# Side-chain changes in a minibinder against a BON domain

An exposed β-sheet poses a mixed chemical problem: a binder must cover nonpolar side chains while accommodating the charged ones beside them. The target here, a BON domain-containing protein from Gammaproteobacteria, presented such a face to a helical minibinder of 78 residues.

Target sequence: NELQVMAPSSLLARNNDAWLTTKVKSQMIADASIPGSRIKVVTENGIVFLLGLVTQDEANRATNLVQGESGVQKIVKLFEYID

Starting binder sequence: GPITVDEIIEEFFPNASEEKRERYKKVLEGMPPGLLNNLIENVKELMEENGDYSDKYKERMGEILIDKIAEYQKEQAQ

Binder helix 3 lay across target V42, F49 and L51, between the charges of target E44 and K40. Helix 4 covered target I47 and L78 and formed salt bridges with target E80 and K74.

All structures and binding effects described here were predicted by computation, not measured. Each variant was made from the working design, the best binder up to that point, and every change refers to a binder residue.

## The F49 patch and the charged rim

The first variant, L35R, was predicted to destabilize the complex greatly. Binder L35, in helix 3, had rested against target E44 and F49, and with arginine the model found no reliable placement for the binder. Although arginine can pair with glutamate, losing the leucine's fit against the aromatic ring probably mattered more.

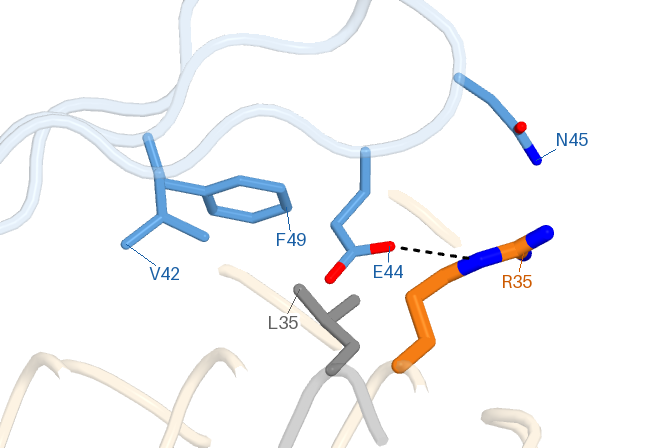
L35R near target V42, E44, N45 and F49, with the old side chain gray, the new one orange and target residues blue. These views use one predicted model apiece and draw its polar contacts as dashes; the text follows the consensus of the predictions, so the two can differ.

P32R with E75F ranked lower than the working design. Binder P32, in a loop, had only grazed target E44, whereas arginine formed a salt bridge with it. In helix 4, phenylalanine traded the salt bridge to target K74 for packing against target I47 and K74, and binder I64 gained contact with target L78. These added contacts did not explain the decline, and neither change could be singled out.

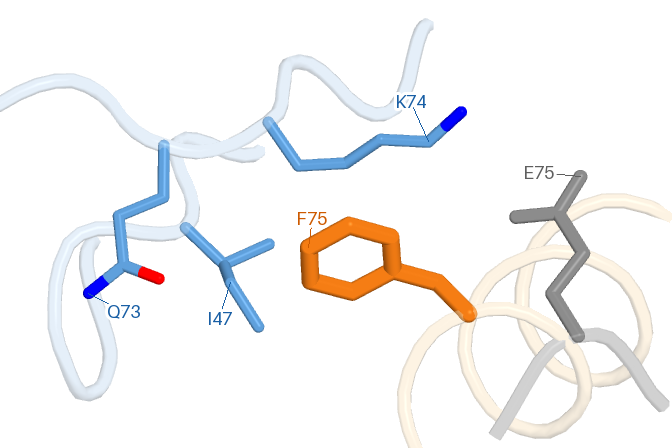
E75F beside target I47, Q73 and K74.

E45Q left the ranking about level. Binder E45, in helix 3, had formed a salt bridge with target K40, while the similarly sized but neutral glutamine hardly reached the lysine. This ion pair apparently contributed little, perhaps because binder E49 also paired with that lysine. The change was not kept.

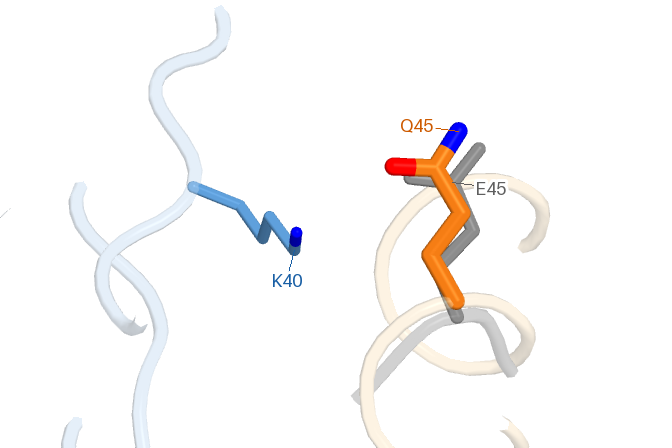
E45Q beside target K40.

Together, Y72F and E75A were expected neither to help nor to hurt. Phenylalanine covered target I47 and F49 from helix 4 as tyrosine had, suggesting that the hydroxyl was dispensable. Alanine gave up the salt bridge to target K74 and retained only a marginal contact. The starting sequence remained the working design.

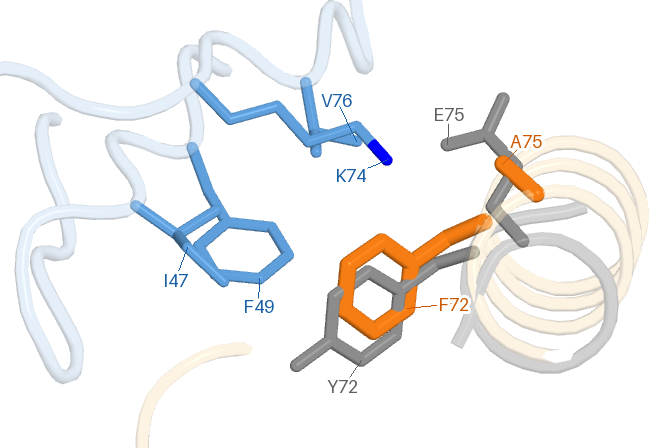
Y72F and E75A with target I47, F49, K74 and V76.

The variant carrying P32L and Y72R was far less likely to bind, by the model. Binder P32 had been peripheral, but Y72 had lain on target I47 and F49, and no dependable bound arrangement emerged without them. A charge placed on that nonpolar patch was a plausible cause, although the loop change could also have contributed.

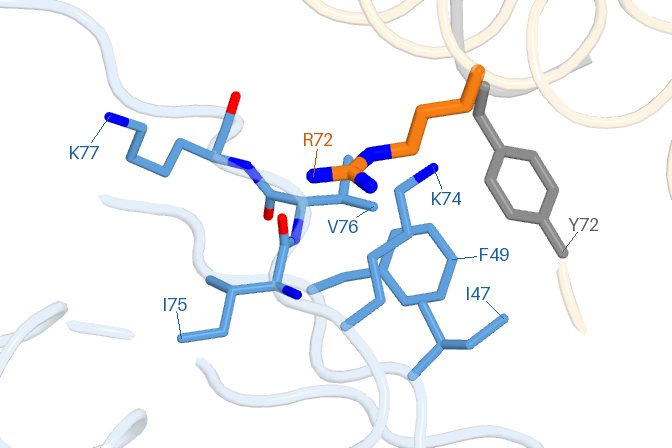
Y72R laid onto the earlier design's pose, with target I47, F49, K74, I75, V76 and K77.

L35K combined with L65A ranked far lower, and the binder's position became uncertain. Lysine put a charge where binder L35 had met target E44 and F49, echoing the arginine variant. Binder L65, in helix 4, had only brushed target L78, but shortening it might have disturbed the binder's own packing.

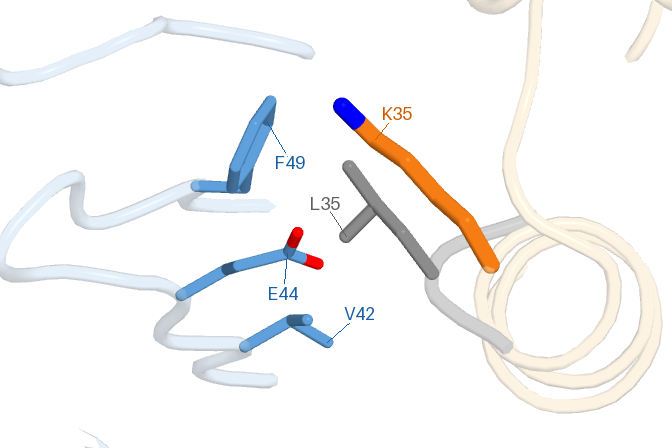
L35K superimposed on the earlier design's pose, with target V42, E44 and F49.

## The middle of the sheet

N42E made little difference to predicted binding and was not retained. Binder N42, in helix 3, had contacted target K40 and V42; glutamate kept the lysine contact and lost the valine. No salt bridge appeared, a reminder that neighbouring opposite charges do not necessarily pair.

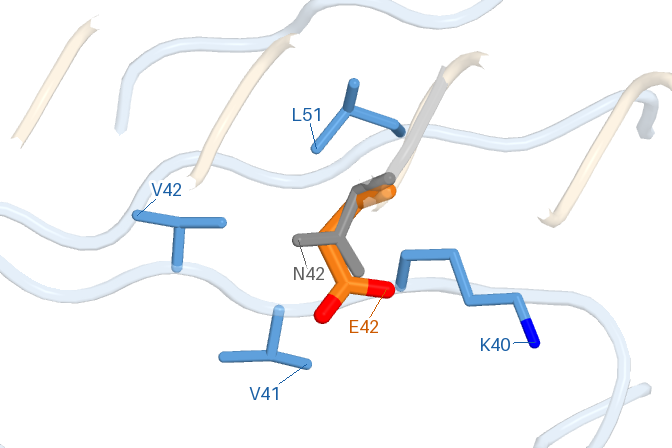
N42E among target K40, V41, V42 and L51.

L35M was expected to hurt binding severely. Methionine preserved the nonpolar character of the side chain facing target E44 and F49, yet the model could not dock the variant with confidence. Charge alone therefore could not account for the results at this position. The branched shape of leucine seemed to matter, since methionine, lysine and arginine are all longer and more flexible.

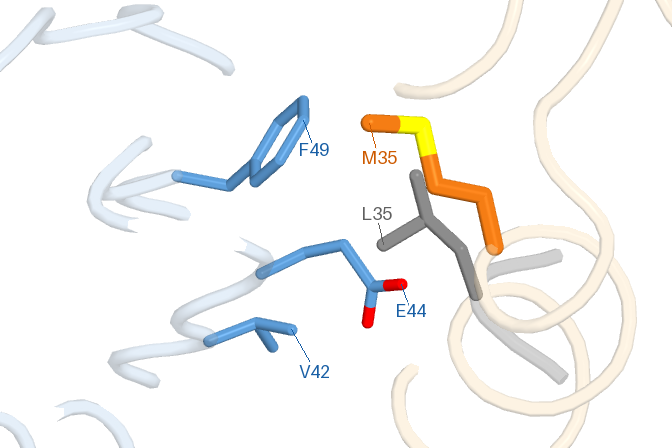
L35M against target V42, E44 and F49.

N42A with K68G was predicted to stabilize the complex, and this variant became the working design. Alanine contacted target K40 and L51, where asparagine had contacted target K40 and V42. In helix 4, binder K68 had leaned on target L78; glycine only skirted target V76 and L78, while binder I64 gained packing against the latter. Smaller side chains may have let the helices settle more closely on the sheet, but neither change was tested alone.

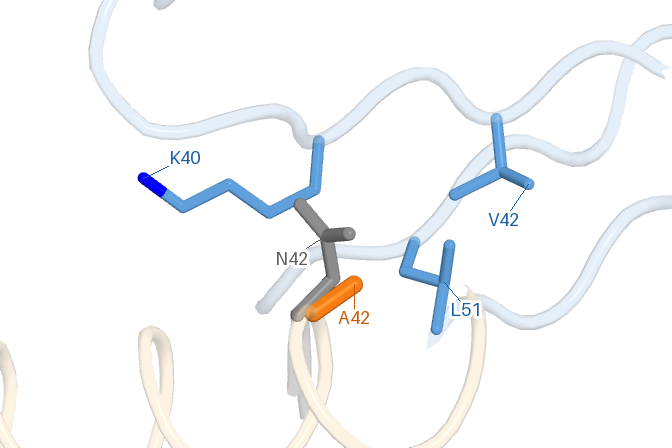
N42A with target K40, V42 and L51.

On that background, L35K with Y72I ranked far lower. Binder L35 had covered target E44 and F49, and binder Y72 had spanned target I47, F49 and V76; the variant had no convincing bound position. Given the earlier results at position 35, lysine could have been sufficient to cause this, so little could be inferred about isoleucine.

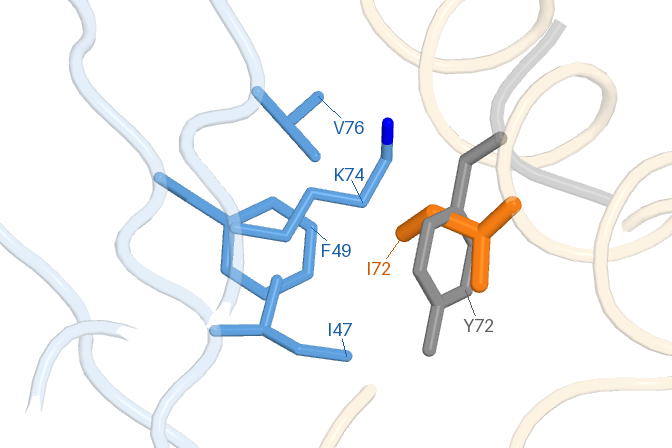
Y72I with target I47, F49, K74 and V76.

By the model, L39Y with E75A made binding much less likely. Binder L39, in helix 3, had sat on target V42 and F49, whereas tyrosine lay against target L51 and L78 instead. Alanine still touched target K74, without the salt bridge. Because E75A had been tolerated in an earlier pair, the likelier cause was a ring too bulky for the leucine's place.

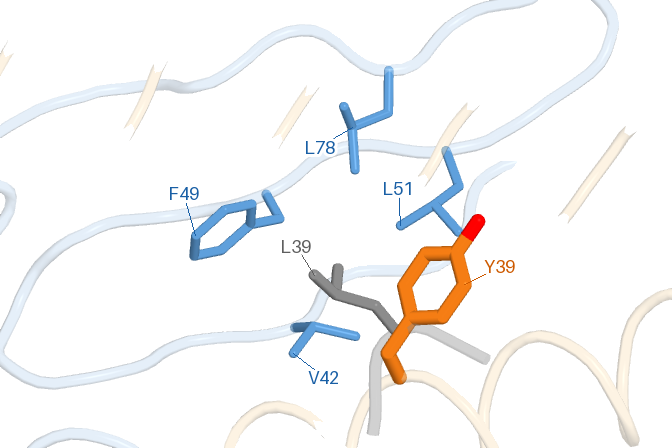
L39Y among target V42, F49, L51 and L78.

## The loop at target E80

R60F was predicted to be strongly destabilizing. Binder R60, in helix 4, had both packed against target E80 and formed a salt bridge with it. Phenylalanine offers a carboxylate neither a positive charge nor a conventional hydrogen bond, which may explain why no well-defined complex was obtained.

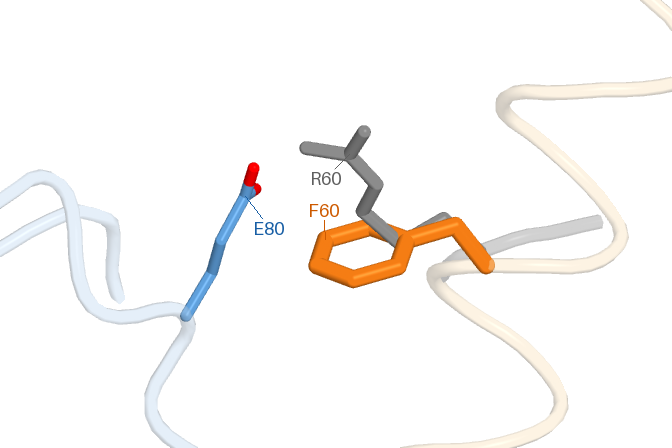
R60F beside target E80.

R60Y ranked far below the working design as well. Tyrosine kept the packing against target E80 but lost the salt bridge. Binder Y57 left target L53 to contact and hydrogen-bond with target E80, and binder E71 paired with target K74. These gains apparently could not replace arginine, and both variants pointed to a need for its positive charge.

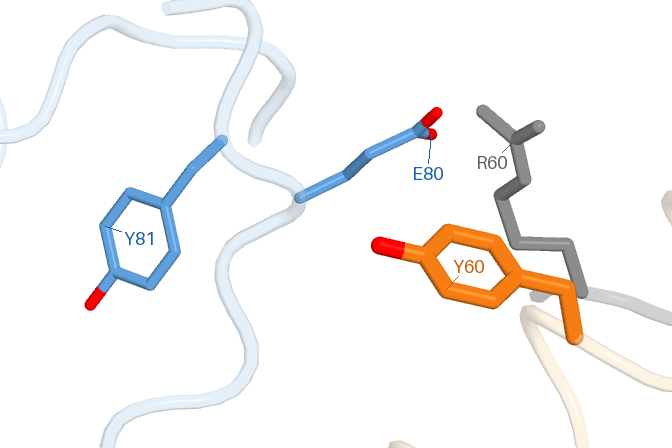
R60Y near target E80 and Y81.

## The surfaces around target K40 and K74

A42I together with V43I was expected to hurt greatly. In helix 3, binder A42 had fitted against target K40 and L51, while binder V43 had scarcely reached target L51. With both enlarged, the binder could not be placed reliably. Crowding by the β-branched isoleucine at position 42, or within the binder at position 43, was possible, but the effects were not separated.

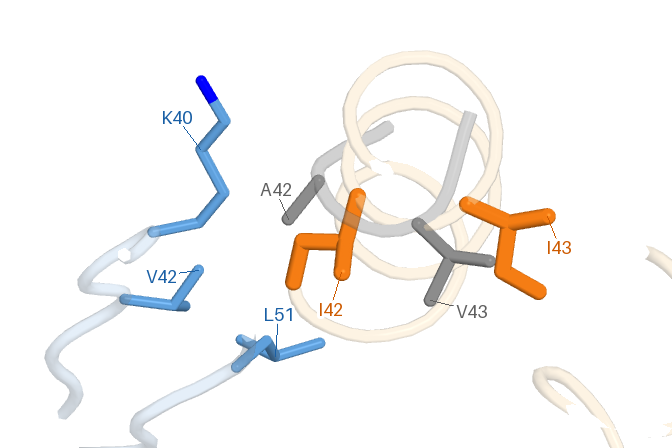
A42I and V43I laid onto the earlier design's pose, with target K40, V42 and L51.

The charge reversal E75K ranked about the same as the working design and was not adopted. The salt bridge to target K74 disappeared, leaving the two lysines in only glancing contact. Flexible side chains at an edge can turn toward water, which may be why like charges were tolerated here.

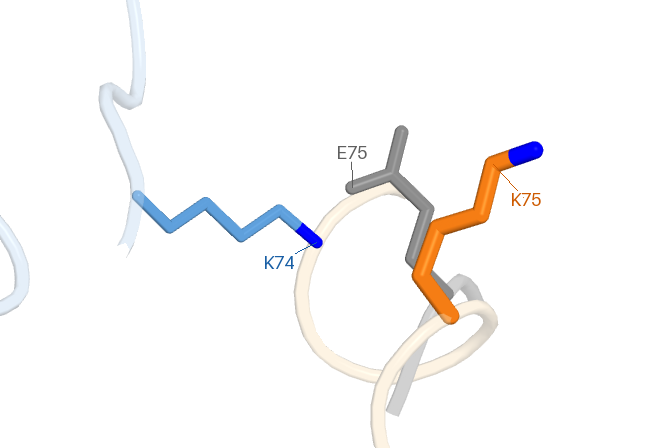
E75K beside target K74.

Pairing L46R with Y72A made the binder far less likely to bind, by the model, and left its docking unresolved. Binder L46, in helix 3, had nestled against target K40, L51 and G52, so arginine would bring positive charge near a lysine and a nonpolar surface. Alanine removed most of the side chain covering target I47, F49 and V76. Either change could have been responsible.

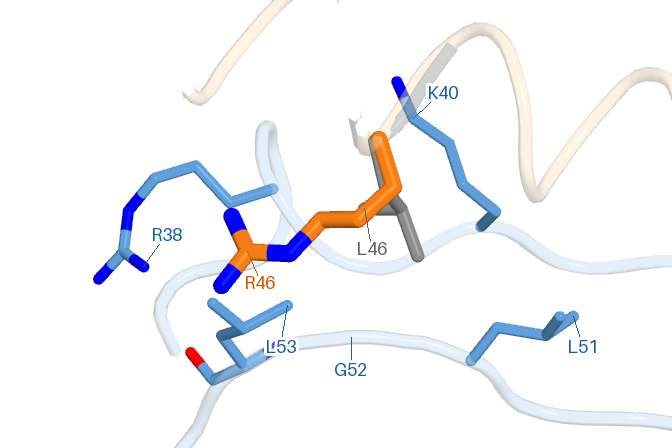
L46R superimposed on the earlier design's pose, with target R38, K40, L51, G52 and L53.

A42D with G68M was predicted to destabilize the complex severely, and no trustworthy arrangement was found. Aspartate placed a carboxylate where alanine had met target K40 and L51, and methionine restored bulk near target V76 and L78. Glutamate at 42 and lysine at 68 had coexisted in an earlier variant without such a collapse, so charge or size alone did not explain it.

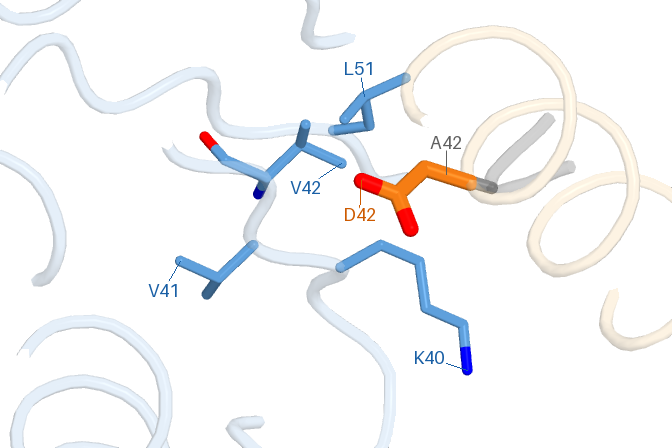
A42D laid onto the earlier design's pose, with target K40, V41, V42 and L51.

E49Y was expected to be roughly neutral. Binder E49, in helix 3, had formed a salt bridge with target K40, whereas tyrosine lay against target R38 in a loop. Aromatic rings often associate well with arginine, so one modest interaction may have replaced another. The working design kept its glutamate.

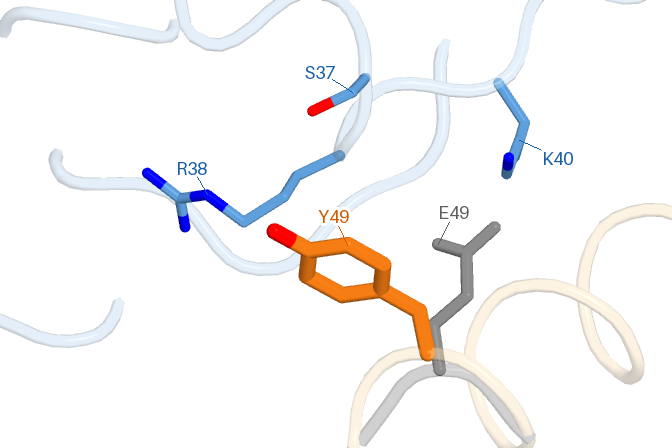
E49Y near target S37, R38 and K40.

Y72L ranked higher and was carried forward. Leucine retained the tyrosine's contacts with target I47, F49 and V76 and added packing against target K74. As this was the only change, the gain could be assigned to it. A compact, branched aliphatic side chain probably fitted this largely nonpolar patch better than a flat ring.

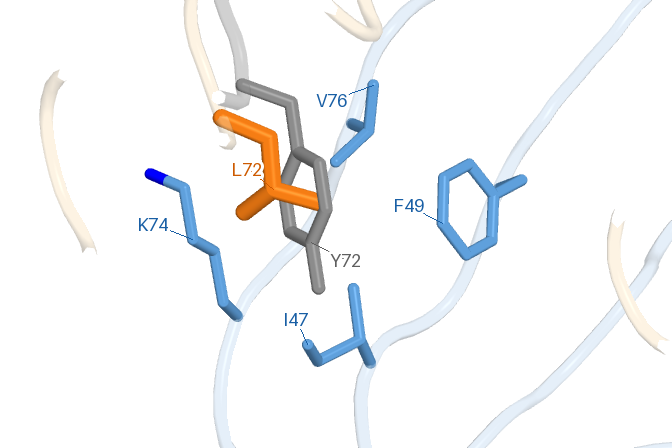
Y72L against target I47, F49, K74 and V76.

## The interface as a whole

The best design carried N42A, K68G and Y72L. It ranked far higher than the starting binder, and its interface was predicted with confidence.

Final binder sequence: GPITVDEIIEEFFPNASEEKRERYKKVLEGMPPGLLNNLIEAVKELMEENGDYSDKYKERMGEILIDGIAELQKEQAQ

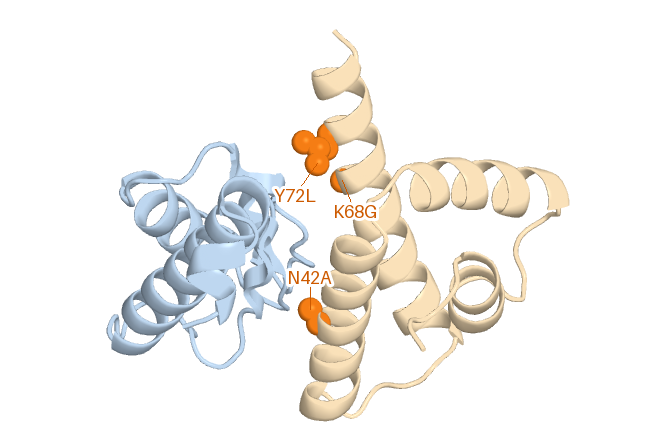
The final complex, with the target pale blue, the binder pale orange and side chains that differ from the start as orange spheres.

The predictions favored a leucine-rich binder surface over the target's nonpolar strands: L35 on target E44 and F49, L39 on target V42 and F49, L46 on target K40, L51 and G52, and L72 on the patch around target I47 and V76. Single changes supported leucine at binder positions 35 and 72, while the evidence at 39 and 46 came from paired changes. Alanine at 42 and glycine at 68 were favored as a combination.

Among the binder's charged residues, the predictions favored keeping R60 opposite target E80, whereas the salt bridges from E45, E49 and E75 could each be given up with little effect. They disfavored aromatic replacements at position 60 and long, flexible side chains at 35, even methionine. Less certainly, they argued against tyrosine at 39, arginine at 46, arginine or alanine at 72, and renewed bulk around 42 and 68. Overall, the modelled target preferred closely fitted nonpolar side chains across its sheet, with an arginine to meet its E80.